# Designing a nanobody against a helix-turn-helix protein

The target is a helix-turn-helix protein from Flavobacteriaceae, possibly one domain of a longer chain. The site includes its first helix, the helices of its C-terminal portion and adjoining loops.

Target sequence: MKTDSIILLKLIGRRIKELREQKNLSQLQLANEVDLSKTHLGRIERAESNVTVESLTRIANYFEVRITYFFESEE

Starting nanobody: QVQLQESGGGLVQPGGSLTLSCAASGYTDGIALYGWFRQAPGKENEGVAAITVEDGRPTYADSVKGRFTISRDNAKDTVYLRMNSLKPEDTAIYYCASVDLSGWSSPILFYWGQGTQVTVSS

Residues are numbered sequentially along each chain, not by an antibody scheme. All structures and binding outcomes here are computed predictions, not laboratory measurements. Every swap is in the nanobody, and each mutant is built on and compared with the baseline, the best design so far.

## Mutant 1

Does predicted binding get better or worse with T59P in CDR2 and S106D in CDR3?

Result: Most likely neither, so the baseline stays. Neither the start nor this mutant docks convincingly, leaving no contacts to interpret.

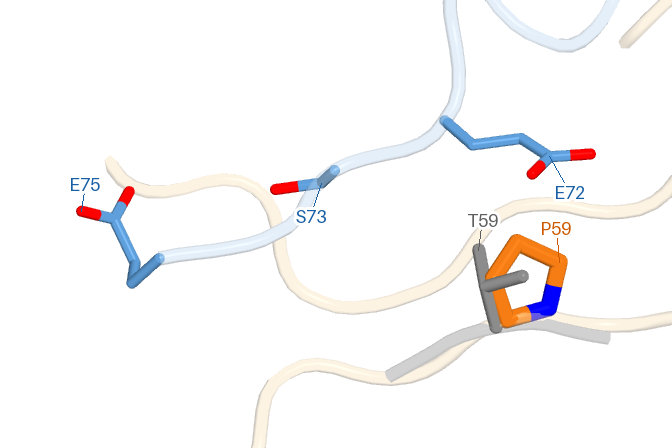
T59P near target Glu72, Ser73 and Glu75, with the old side chain gray, the new one orange and target residues blue. Each close-up shows one of several predicted models, with close polar atoms joined by dashes; a bond that most other predictions lack is treated as absent in the text.

## Mutant 2

Are L33M in CDR1 and A50T in CDR2 favourable changes?

Result: Yes, the pair is predicted to be favourable and is carried forward. A credible complex emerges, with Met33 against target Thr68 and Phe71, and Thr50 against target Glu72. Either swap could be responsible.

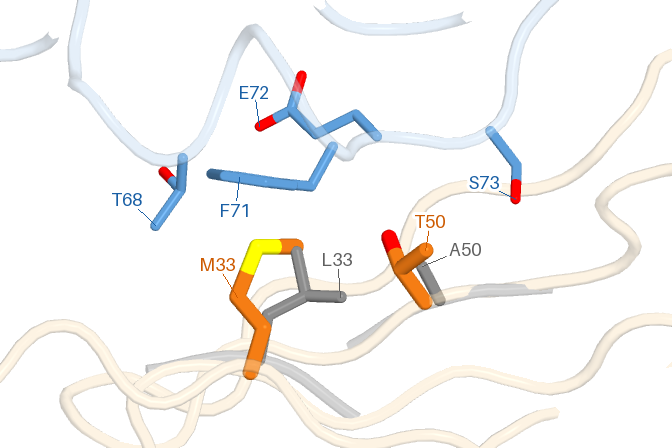
L33M and A50T with target Thr68, Phe71, Glu72 and Ser73.

## Mutant 3

Does T52V in CDR2 improve affinity?

Result: Yes, predicted affinity improves, and Val52 is kept. Like threonine, it rests on target Thr68, where a methyl may be easier to bury than a hydroxyl. Thr50 also reaches target Ser73, although binder Asp62 nears the like-charged target Glu75.

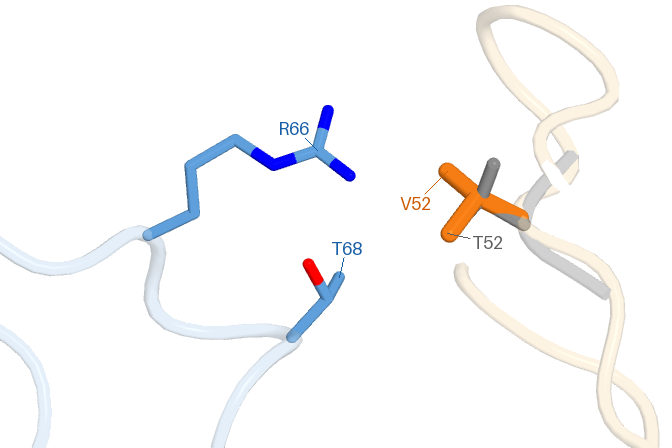
T52V with target Arg66 and Thr68.

## Mutant 4

Do M33F and the CDR3 swap I108L favour binding or disfavour it?

Result: They disfavour it in the model and are dropped. Phe33 keeps target Phe71 but loses Thr68 and Glu72. Leu108 preserves the backbone bonds to target Asn50 and Val51 but loses Leu56. Binder Phe110 trades target Phe71 for Ile12, and Trp112 gains a hydrogen bond to target Asp4. The new shapes probably fit this largely hydrophobic surface less well.

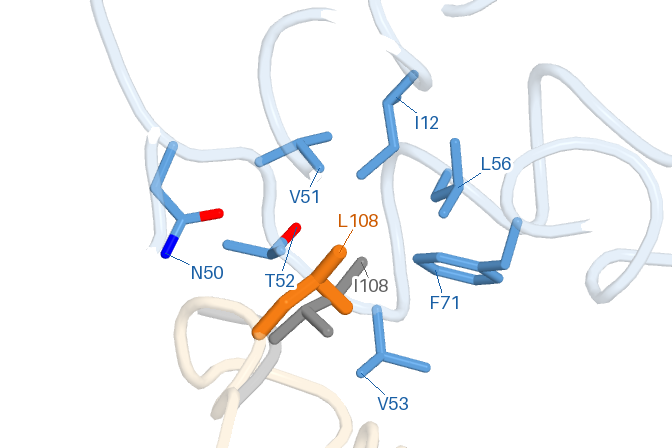
I108L with target Asn50, Val51, Val53, Leu56 and Phe71.

## Mutant 5

With R57I in CDR2 and V99L in CDR3, does the nanobody bind more tightly or more loosely?

Result: Far more loosely, by prediction, so both are discarded. Arg57's salt bridge to target Glu72 disappears, and Ile57 only grazes target Arg66. Leu99 still meets target Phe71, but binder Met33, Thr50 and Asp62 lose contacts along the target's tail. The lost charge or the extra bulk could be responsible.

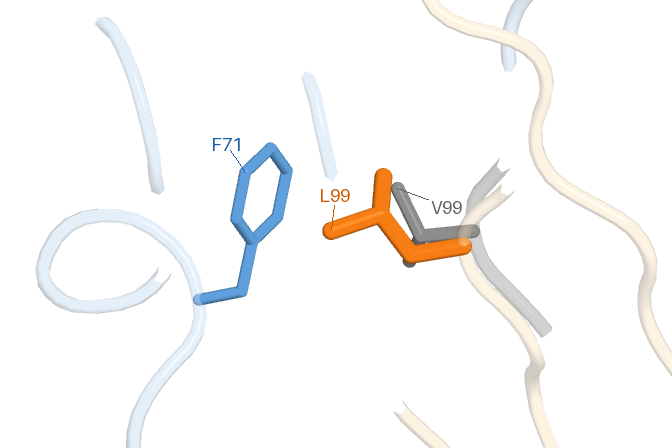
V99L with target Phe71.

## Mutant 6

Does binding get worse or better with T59K and S106D?

Result: Better, the model suggests, and both join the baseline. Lys59 gives up threonine's hydrogen bond to target Ser73 and lies along Glu72 and Ser73, where a positive charge plausibly suits the acidic tail. Asp106 keeps serine's backbone bond to target Val53. Thr50 gains a hydrogen bond to the target's Ser73 backbone and Val52 reaches Glu72, while Met33 leaves Thr68.

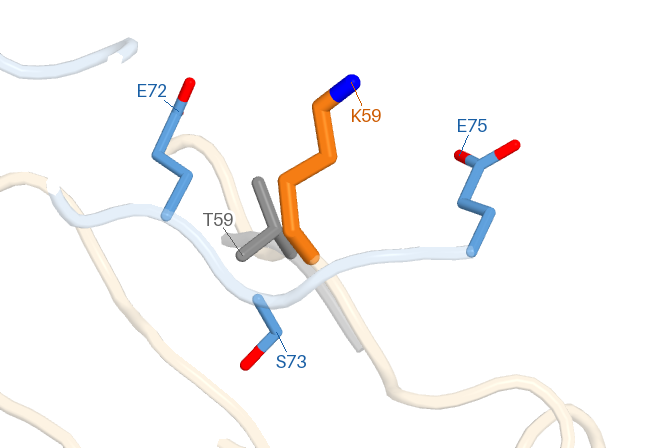
T59K with target Glu72, Ser73 and Glu75.

## Mutant 7

Is T50N with D106S a favourable change?

Result: No, it is computed to be unfavourable and is not kept. Asn50 still hydrogen-bonds to target Ser73, but the backbones of binder residues 49 and 50 no longer do. Val52 loses target Glu72, and Lys59 leaves Ser73 while gaining a salt bridge to Glu72. Ser106 keeps its backbone bond, so a looser hold on the tail is one plausible cause.

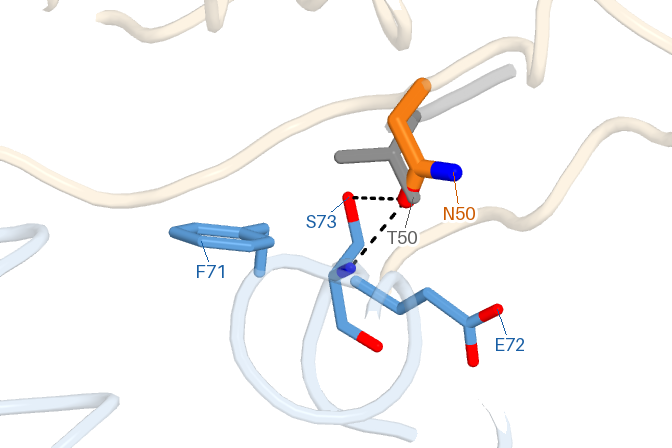
T50N with target Phe71, Glu72 and Ser73.

## Mutant 8

Do M33A and D106H improve affinity?

Result: No, predicted affinity drops, and the baseline stands. Alanine appears too short to replace methionine against target Phe71 and Glu72, and binder Trp112 loses its packing with target Ser5. His106 keeps the backbone bond to target Val53, though losing the negative charge may also matter.

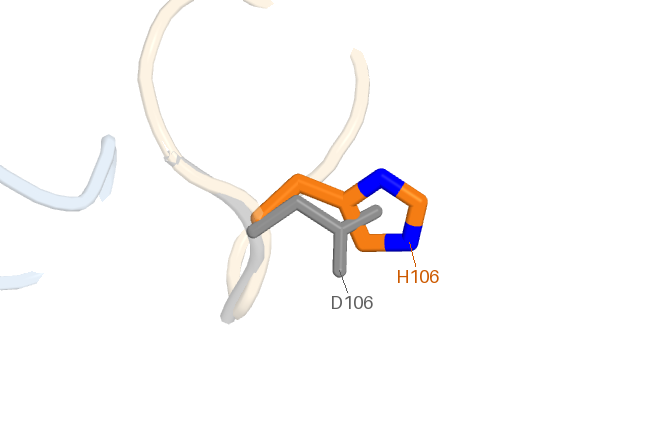
D106H, with no target residue close enough to be drawn.

## Mutant 9

Do L101I and L109K, both in CDR3, favour binding or disfavour it?

Result: They favour it in the prediction, and both are carried forward. Ile101 touches the same hydrophobic target residues as leucine: Val53, Ile67 and Phe71. Position 109 has no lasting contact before or after. The contacts do not explain the gain.

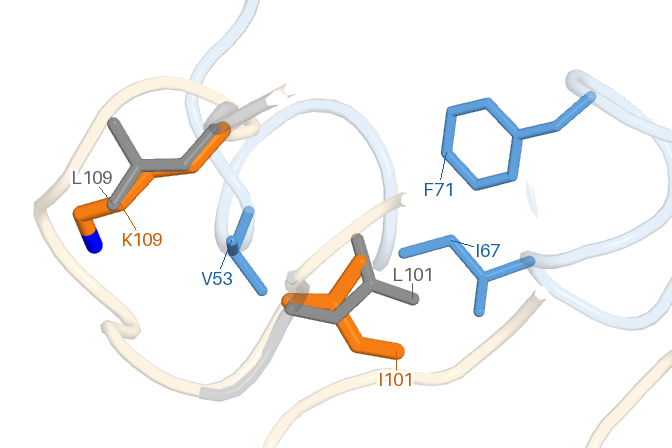
L101I and L109K with target Val53, Ile67 and Phe71.

## Mutant 10

Do V52T and I101L make binding tighter or looser?

Result: Neither; modelled binding is about the same, and the baseline is unchanged. Thr52 keeps target Thr68 but loses Glu72, while Leu101 keeps isoleucine's partners. Valine's earlier advantage may depend on context, and position 101 seems to accept either isomer.

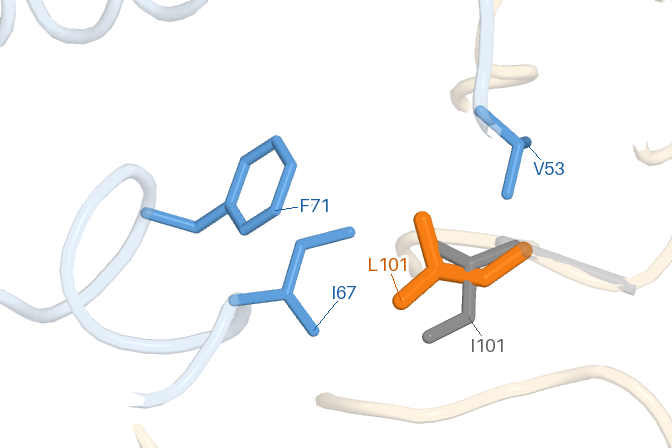
I101L with target Val53, Ile67 and Phe71.

## Mutant 11

Does binding get better or worse with T50A and I101L?

Result: Much worse, according to the model, so neither is kept. Ala50 loses the hydrogen bonds to target Ser73, now only brushing it, and leaves Glu72. Met33 regains target Thr68, while Trp112 loses target Ile7. Leu101 keeps its contacts and was tolerated in mutant 10, which points to the loss of Thr50.

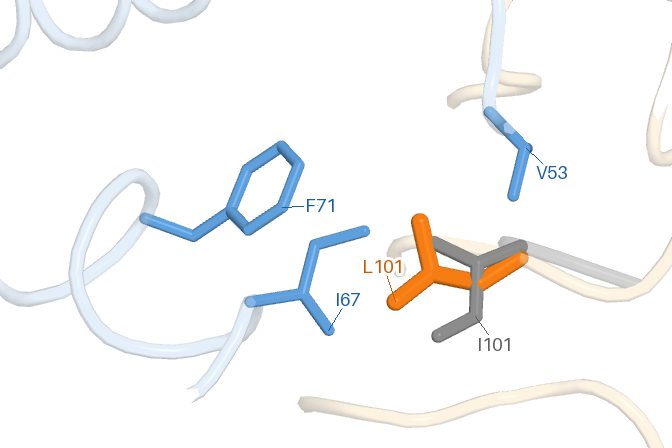
I101L beside target Val53, Ile67 and Phe71.

## Mutant 12

Are K59A and D106F favourable changes?

Result: No, the pair is predicted to be unfavourable and is dropped. Lys59 lies along target Glu72, Ser73 and Glu75, which alanine scarcely reaches. Phe106 keeps the backbone bond to target Val53. Losing lysine's reach and charge is a plausible cause, but the swaps are not separated.

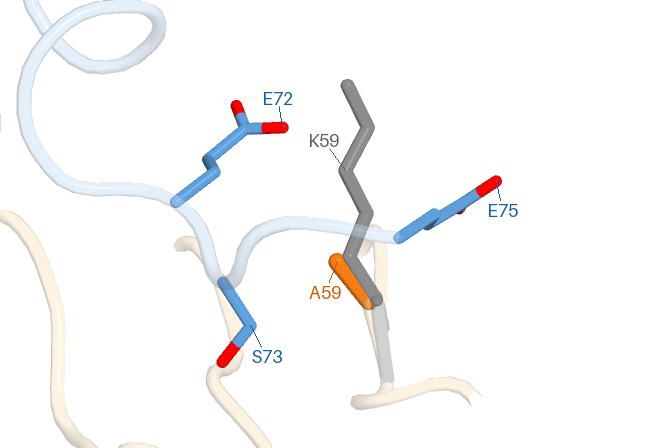
K59A with target Glu72, Ser73 and Glu75.

## Mutant 13

Does restoring two starting residues, through M33L and T50A, improve affinity?

Result: No, computed affinity drops sharply, and the baseline holds. Leu33 retains only target Phe71, Ala50 has no stable contact, and Val52 loses target Glu72. As in mutant 11, removing threonine appears to release the target's tail.

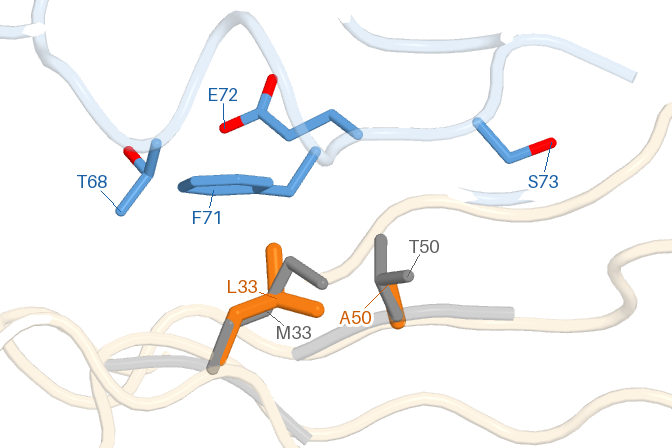
M33L and T50A with target Thr68, Phe71, Glu72 and Ser73.

## Mutant 14

Do T50L and I101V favour binding or disfavour it?

Result: They strongly disfavour it in the model and are discarded. Leu50, lacking a hydroxyl, touches target Glu72 but loses Ser73. The shorter Val101 keeps target Val53 but no longer reaches Ile67 or Phe71. Met33 and Val52 also lose target Glu72, and Trp104 loses a hydrogen bond to target Glu54. Both swaps may contribute.

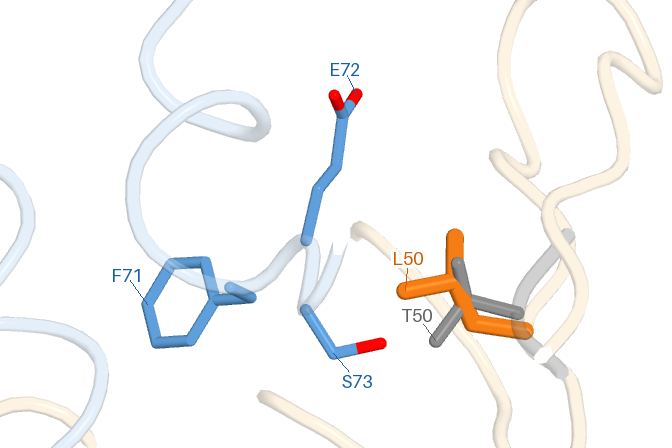
T50L with target Phe71, Glu72 and Ser73.

## Mutant 15

With R57D and the CDR3 swap W104Y, is binding tighter or looser?

Result: Neither; it is expected to bind about as well, so the baseline stays. Arg57 by now sits near the like-charged target Arg66. Asp57 forms a salt bridge there but approaches the acidic target Glu72. Tyr104 keeps the backbone bond to target Glu54 and the packing with Glu54 and Thr57, losing tryptophan's additional hydrogen bond. Gains and losses may cancel.

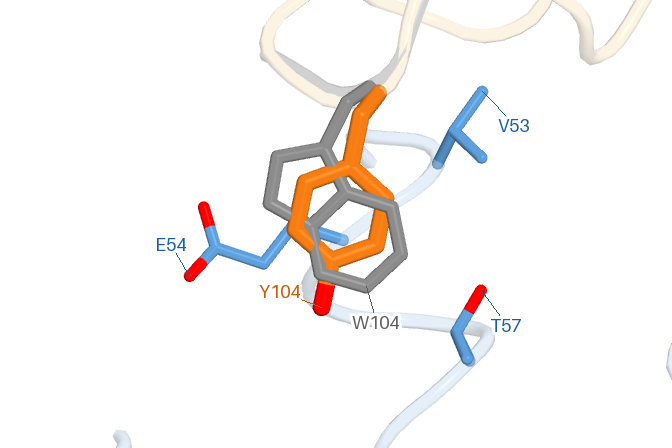
W104Y with target Val53, Glu54 and Thr57.

## Mutant 16

Does binding get worse or better with K59T and D106S?

Result: Worse, the prediction suggests, so Lys59 and Asp106 remain. Thr59 touches target Glu72 and hydrogen-bonds to the Ser73 backbone but misses Glu75, and Val52 loses Glu72. Ser106 keeps its backbone bond. This reversal of mutant 6 supports the pair without showing which member matters more.

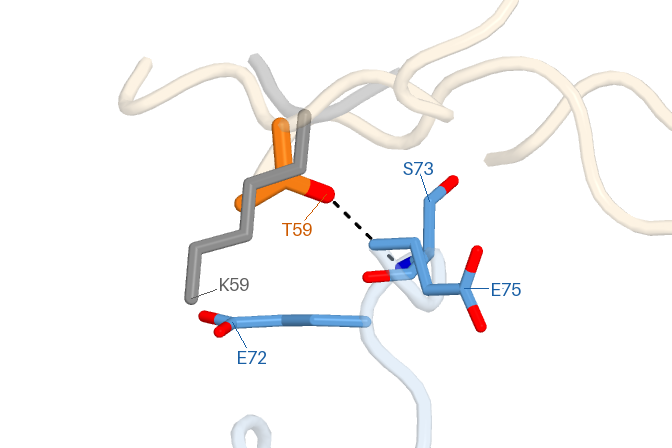
K59T with target Glu72, Ser73 and Glu75.

## Mutant 17

Is F110L in CDR3 a favourable change?

Result: No, it is predicted to be highly unfavourable and is rejected. Phe110 spans target Ser5, Leu8, Leu9 and Phe71, whereas leucine reaches only Ser5 and Leu8. Binder Phe37, Ile108 and Trp112 also lose contacts, with target Leu8, Asn50 and Ser5 respectively. The large ring probably fills a hydrophobic hollow and steadies its neighbours.

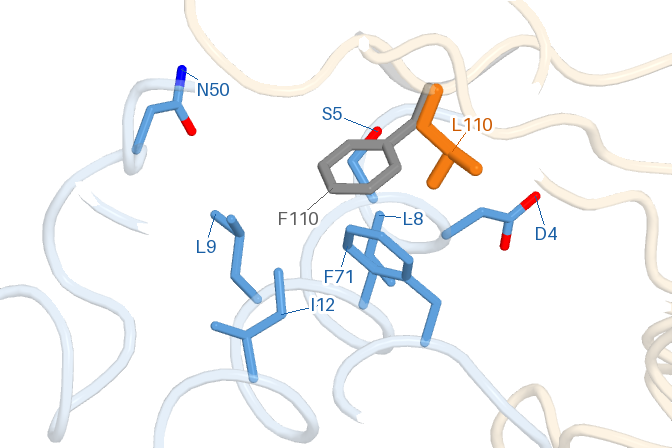
F110L with target Ser5, Leu8, Leu9 and Phe71.

## What this target wants

The best design is mutant 9, carrying L33M, A50T, T52V, T59K, L101I, S106D and L109K. It has a confidently modelled interface and is predicted to bind far better than the start.

Final nanobody: QVQLQESGGGLVQPGGSLTLSCAASGYTDGIAMYGWFRQAPGKENEGVATIVVEDGRPKYADSVKGRFTISRDNAKDTVYLRMNSLKPEDTAIYYCASVDISGWSDPIKFYWGQGTQVTVSS

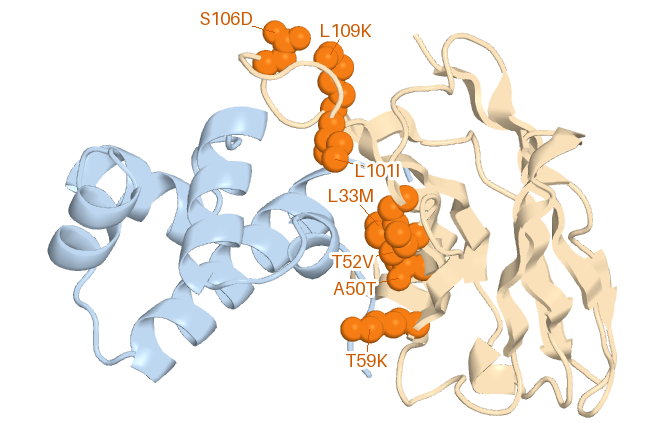
The whole final complex, with the target pale blue, the binder pale orange and side chains that differ from the start as orange spheres.

The predictions favour hydrophobic side chains around target Phe71: methionine at binder position 33, valine at 99, isoleucine or leucine at 101, isoleucine at 108 and, most clearly, phenylalanine at 110. Framework Phe37 and Trp112 cover the target's first helix, while the backbone at binder positions 104, 106 and 108 bonds to target Glu54, Val53 and Val51.

Along the target's acidic tail, they favour Thr50, small and able to hydrogen-bond to target Ser73, with valine or threonine at 52 and a long, positive Lys59 nearby. Asp106 accompanies Lys59 in the best design, though its own contribution is unresolved.

The predictions argue against shrinking Phe110 or replacing Thr50, especially with a nonpolar residue. Shortening binder residues 33, 59 or 101 also looks risky, although those swaps were only tried alongside others.